The target was the chi subunit of DNA polymerase III from Oceanospirillales, and the starting design was a helical minibinder of 64 residues.

Target sequence: MTRVDFYLLPGVQRQDALLFSCRLAEKAYQLGHRVFIHTQDDTQAQQLDDLLWSYRGERFLPHQIRSLTGEGAPIEVGHTEEAGDHHDLLINLADRIPDCFGRFTRVAEIVTNHEDAKRQSRDNYRFYQQRGYPMHTHRIRG

Starting design: DFEELLREFRRALREAEEAGGTYEDYLAIKKDFGRKVFRRFRKPFEEYTEILAEDIKKYLEAVR

Predicted starting complex, target first:
């Protein structure tokens, strides 16, 4: 059954969530897991694509923006509801919970310390809680 | 073709070092290589990630 983790970040900026998502994706990749990072829009997807190349200077993280054609990558980034055959880790940066979430072993909801983000995260938390998913909340120190 | 791109990557790093390259110069070389190569040579790229990391690490550490 899908496990849901909420990560509460100390910072208020979207860049903080992007960087944390890279850290989480890297750790999952090192474990051999396939990761889909669900973004708010195409602009955020492109920002993450660039950041994953530069996030840790010496590390090469195989990734791509999700394409309807071609082979998948260990880490894929997109704002669509389709995650291909990825099923290990979904990282959600968007307000909306993608319909494919239930196909993943683990879902990570990334929440900045911004009031709007916290308000939206309460709605998402209630969504998972009402459906009986196992949940944990992680308070991240800066 | 992958071997040629790998040689170009290593040459670019060396040339940047000789020109007094910065941390950002090396990151630009890394991004260029990654984007060109992963799209076409997916399996070799994934097999070589640790070697590629070692290749660039020397340059990044030197200018940190």
């Amino acid at each position: 059954m899908t496990r849901v983790d909420f990560y509460l970040l100390p910072g208020v900026q979207r860049q903080d969530a992007l960087l944390f998502s890279c850290r989480l994706a890297e750790k999952a990749y090192q474990l051999g897991h396939r990761v889909f990072i669900h973004t708010q829009d195409d602009t955020q997807a492109q920002q993450l694509d660039d950041l994953l190349w530069s996030y840790r200077g010496e590390r090469f993280l195989p990734h791509q923006i999700r394409s309807l054609t071609g082979e998948g990558a260990p880490i894929e980034v997109g704002h669509t509801e389709e995650a291909g055959d990825h099923h290990d880790l979904l990282i959600n940066l968007a307000d909306r919970i993608p319909d494919c979430f239930g196909r993943f072993t683990r879902v990570a909801e990334i929440v900045t310390n911004h009031e709007d983000a916290k308000r939206q995260s309460r709605d998402n938390y209630r969504f998972y809680q009402q459906r009986g998913y196992p949940m944990h909340t992680h308070r991240i120190r800066g | 073709d992958f071997e040629e791109l790998l040689r170009e990557f290593r040459r670019a790093l060396r040339e940047a070092e000789e020109a007094g390259g910065t941390y950002e110069d090396y990151l630009a070389i890394k991004k260029d290589f990654g984007r060109k190569v992963f799209r076409r040579f997916r399996k070799p790229f994934e097999e070589y990630t640790e070697i590629l990391a070692e290749d660039i690490k020397k340059y990044l550490e030197a200018v940190r």

Nothing was measured in the lab: the structures are computed, and so is every outcome. The binder sat mainly with its second and third helices against a target helix bearing D49, D50 and W53, and the stretch after it, from G57 to Q64. Binder R42, in the loop between those two helices, reached target Q64, E71 and G72. In each round a script edited the best design so far, called the parent.

## Round 1: K30->Y

The verdict on K30->Y was a greatly impaired binder, as predicted against the parent. Binder K30, on helix 2, had hydrogen bonded to the backbone of target W53, R56, G57 and R59 while lying against G57 and F60. The variant could not be placed reliably on the target. A lysine's charged tip suits the backbone carbonyls exposed where a helix ends, and a rigid ring with a hydroxyl probably could not substitute.

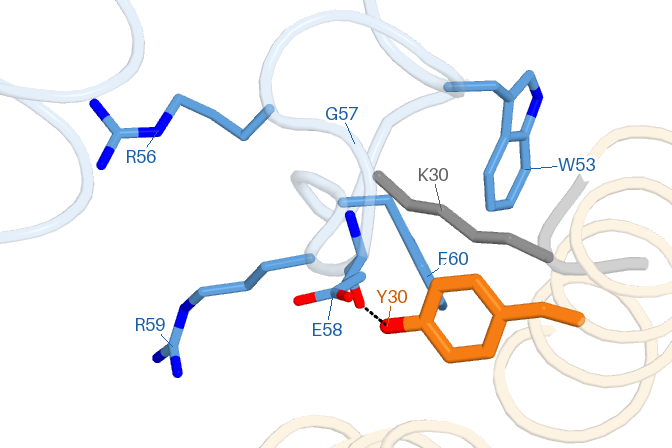
K30->Y near target W53 and R56 to F60, with the old side chain in gray, the new one in orange and target residues in blue. Here and below, any dashes link polar atoms that lie close in one sampled model; a bond that most other predictions lack is treated as absent in the text.

## Round 2: K30->L and F38->W

With K30->L and F38->W present, the binder's hold was predicted to loosen sharply. No dependable complex emerged. Leucine had no way to make the lysine's hydrogen bonds, and tryptophan added bulk on helix 2 where F38 had rested against target P62, H63 and A73. Either edit could have been responsible.

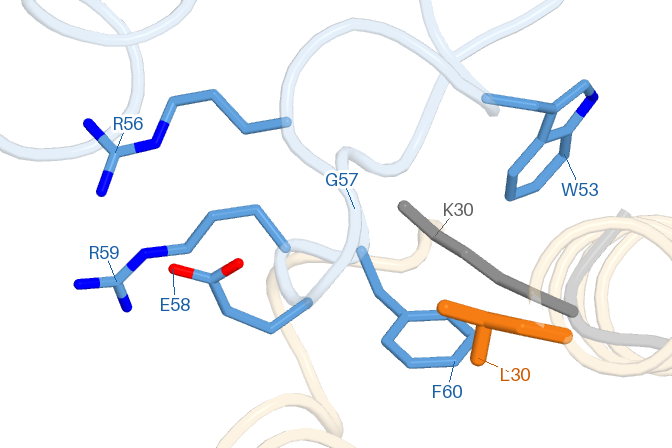
K30->L beside target W53 and R56 to F60, with the variant laid onto the parent's pose.

## Round 3: I56->L

I56->L came out indistinguishable from the parent in predicted binding. On helix 3, the isoleucine had touched target E58, and the leucine reached F60 as well. Binder F33 also met F60, and K30 traded its backbone bond to target R56 for one to Y55. These shifts brought no net benefit, and the starting design remained the parent.

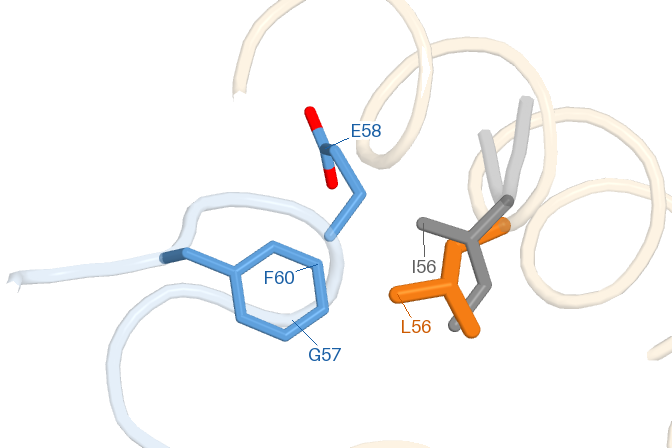
I56->L beside target G57, E58 and F60.

## Round 4: E46->D

Once E46->D was made, the binder was expected to bind better. The glutamate, on helix 3, had lain against target P62 and P74, whereas the shorter aspartate hydrogen bonded to target Y29. A tyrosine hydroxyl is a more natural partner for a carboxylate than proline rings are, which may explain the gain.

Binder F38 also picked up target Q64, and binder F45 picked up L61. Among the losses were binder E50's salt bridge to target R59 and K30's bond to target R56. This variant became the parent.

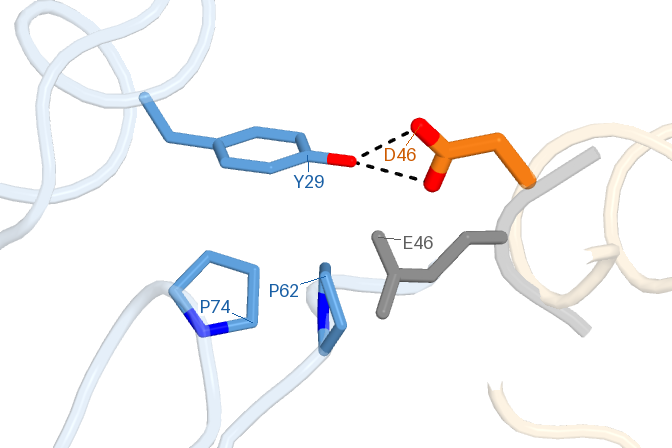
E46->D with target Y29, P62 and P74.

## Round 5: F45->L and L60->M

The variant carrying F45->L and L60->M was modelled as associating far less readily than the parent. Both sites were on helix 3: F45 had nestled among target W53, F60, L61 and P62, and L60 had covered target G57 and E58. The variant had no trustworthy bound structure. Losing the ring from that hydrophobic patch was a plausible cause, but the edits were not tested apart.

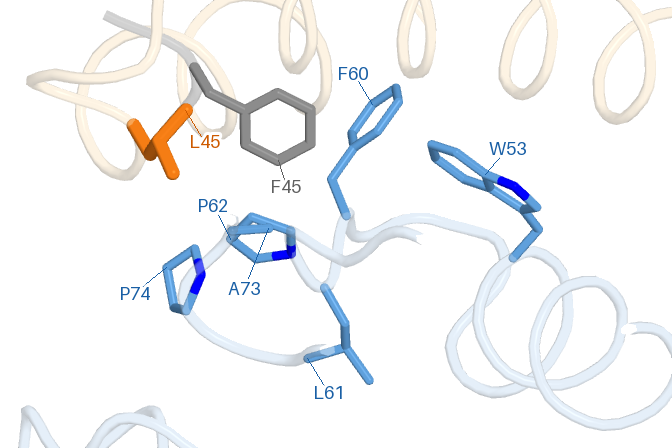
F45->L among target W53, F60, L61, P62, A73 and P74.

## Round 6: A53->I

For A53->I, the predicted verdict was a much poorer binder. The alanine, on helix 3, had sat against target E58 and F60, but the isoleucine kept only E58. Binder R35 lost its salt bridge to target D50 and binder F38 left H63, while binder Y26 found target G57. A branched side chain probably did not fit where a methyl had, and so shifted the binder.

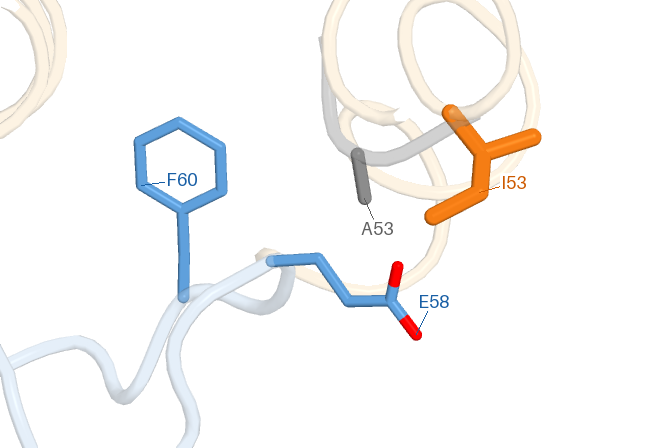
A53->I next to target E58 and F60.

## Round 7: F45->M

With F45->M in place, the modelled hold on the target became far looser. The prediction settled on no credible arrangement to replace the phenylalanine's contacts with target W53, F60, L61 and P62. Methionine is hydrophobic too, so this patch seemed to need the broad, flat surface of a ring, in keeping with round 5.

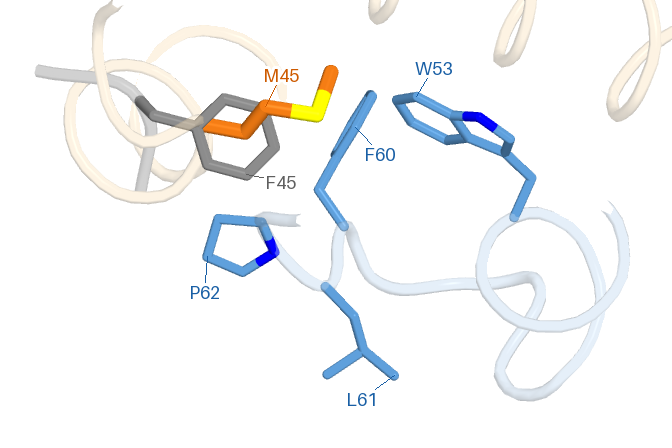
F45->M facing target W53, F60, L61 and P62.

## Round 8: K31->V

K31->V was flagged as probably binding far more loosely than the parent. Binder K31, on helix 2, had formed a salt bridge with target D50 and leaned on W53. The valine variant's position on the target was left uncertain. Being short and uncharged, valine presumably could neither pair with the acid nor stretch along the tryptophan.

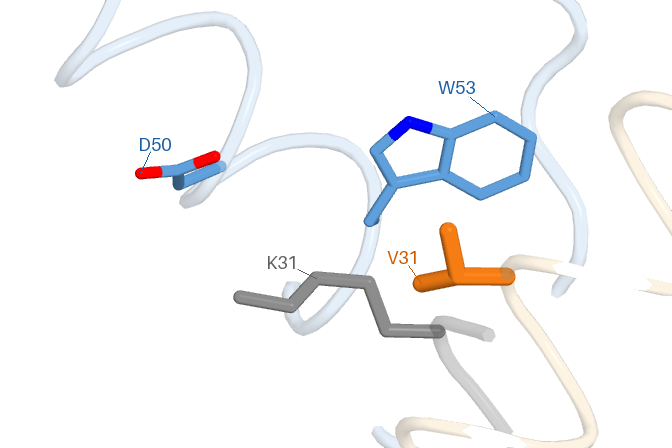
K31->V near target D50 and W53.

## Round 9: K30->V

Making K30->V led to much worse predicted binding. In this parent, the lysine bonded to the backbone of target W53, G57 and R59 and lay along G57, E58 and F60. Valine gave no convincing complex. Since a small residue fared like the large tyrosine, crowding alone was an unlikely explanation, and the missing amine a better one.

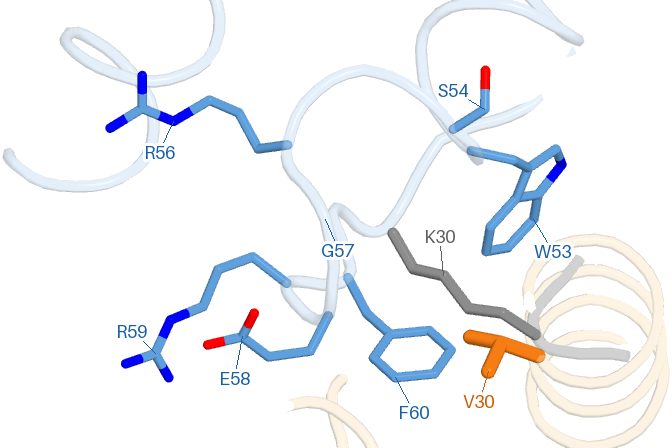
K30->V by target W53, S54 and R56 to F60, with the variant laid onto the parent's pose.

## Round 10: D32->E and A62->K

The variant with D32->E and A62->K was computed to associate about as readily as the parent. Neither binder position, on helices 2 and 3 respectively, touched the target consistently before or after. That probably explains why even an added charge was tolerated. The edits were not kept.

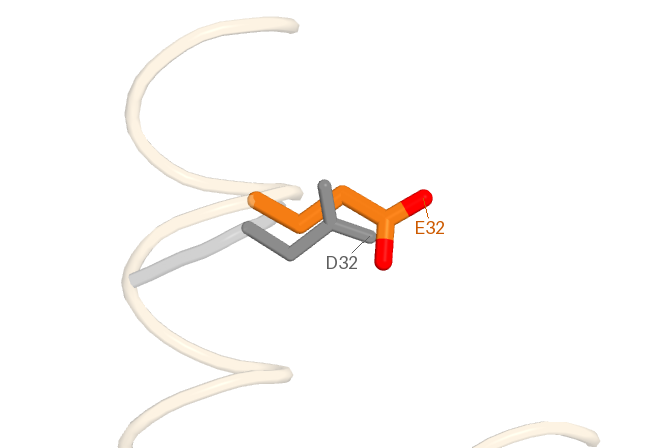
D32->E, with no target residue close enough to be drawn.

## Round 11: F38->L and A53->L

F38->L with A53->L was judged a severely impaired binder in the prediction. Binder F38 had touched target P62, H63, Q64 and A73, and its replacement kept only A73. Binder L53 held target E58 but lost F60, and binder F45 came away from target W53. Binder Y26 again moved onto target G57. The echo of round 6 suggested that bulk at position 53 contributed, though this pair could not establish it.

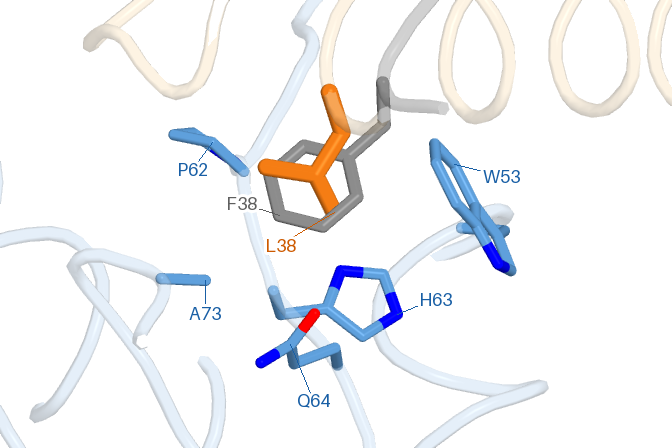
F38->L near target W53, P62, H63, Q64 and A73.

## Round 12: F38->R

Given F38->R, the binder's grip was expected to slacken greatly. The arginine gave up target P62 and A73, formed a salt bridge with D49, bonded to the H63 backbone and lay against W53 and Q64. Meanwhile binder R35 lost its own bridge to target D49, and binder R42 its bond to Q64. The new charge appeared to displace existing partners while abandoning a nonpolar contact.

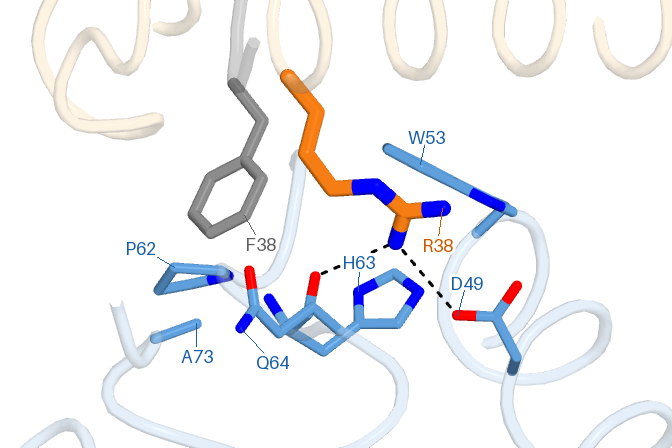
F38->R with target D49, W53, P62, H63, Q64 and A73.

## Round 13: F38->Y

F38->Y registered as looser than the parent in predicted binding, though by less than the arginine. The tyrosine retained target Q64 and A73 but lost P62 and H63. Its hydroxyl found no steady hydrogen bond with the target, and accommodating it may have pushed the ring off the proline.

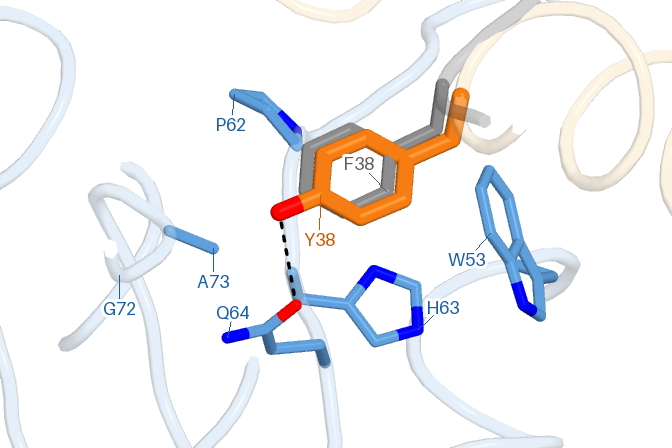
F38->Y beside target W53, P62, H63, Q64, G72 and A73.

## Round 14: K30->M

With K30->M made, the binder was predicted to bind far worse. Methionine comes close to lysine in length and flexibility, yet no reliable placement was found. This was the clearest hint that position 30 depended on the charged amine bonding to the target backbone, and that filling the space was not enough.

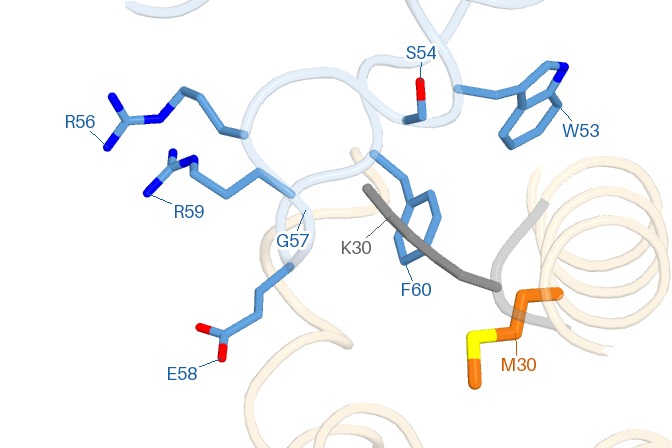
K30->M by target W53, S54 and R56 to F60.

## Round 15: K31->Y

In the model, the K31->Y variant associated much less readily than the parent. A tyrosine could in principle have stacked on target W53, but the prediction offered no firm bound structure. Like valine, it lacked the charge to pair with target D50.

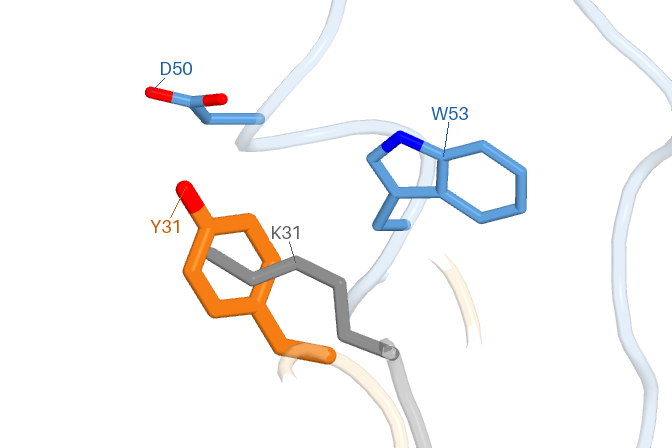
K31->Y near target D50 and W53.

## Round 16: K31->I

The computed verdict on K31->I was a heavily impaired binder. It too could not be positioned with any certainty. Small, larger and aromatic neutral residues had now fared alike, suggesting that nonpolar surface beside target W53 could not replace the salt bridge to D50.

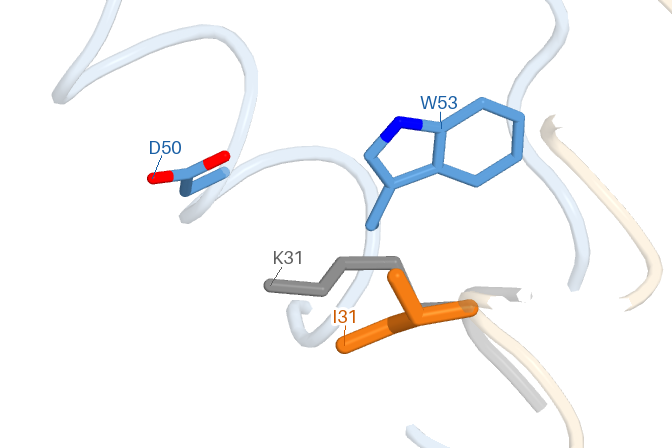
K31->I facing target D50 and W53.

## Round 17: F38->L and I56->L

With F38->L and I56->L both present, the binder's hold was predicted to tighten greatly. Binder L38 touched only target P62, giving up the phenylalanine's contacts with H63, Q64 and A73. Binder L56 added target F60 to E58, and binder D46 now rested against target Y29 as well as bonding to it.

Neither edit could take the credit alone. I56->L had been neutral on the starting design, and F38->L had fared badly alongside A53->L, where it missed target P62. The leucines may have let the helices seat better together, but the contacts did not explain the size of the gain. Both edits were kept.

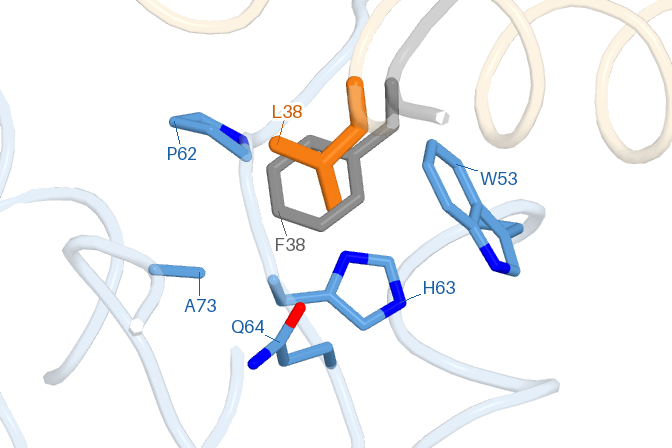
F38->L among target W53, P62, H63, Q64 and A73.

## The final design

The best design was the round 17 variant, carrying F38->L, E46->D and I56->L. It was predicted to bind far better than the start, with a confidently modelled interface.

Final sequence: DFEELLREFRRALREAEEAGGTYEDYLAIKKDFGRKVLRRFRKPFDEYTEILAEDLKKYLEAVR

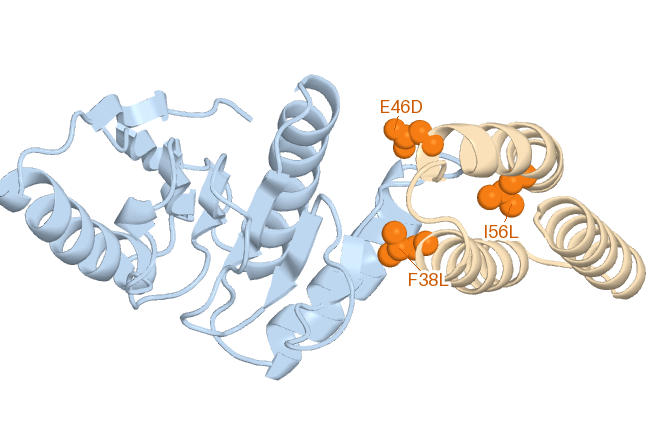
The whole final complex, with the target in pale blue, the binder in pale orange and the side chains that differ from the start as orange spheres.

## What this target wants

The predictions favored lysines at binder positions 30 and 31, the first bonding to the backbone of target W53, G57 and R59, the second pairing with target D50. Every neutral replacement tried was far worse. Binder R35, bridging to target D49 and D50, and R42, bonding to target Q64 and G72, completed the polar contacts but were never edited.

On the hydrophobic patch around target W53, F60 and P62, the predictions favored phenylalanine at binder position 45 and a small alanine at 53. They also preferred a short acid at 46, able to bond to target Y29. The best combination had leucine at 38 against target P62 and leucine at 56 against target F60, a benefit seen only as a pair.

The changes to avoid, by these predictions, were removing either lysine's charge, losing the ring at 45, enlarging 53, and placing arginine or tyrosine at 38.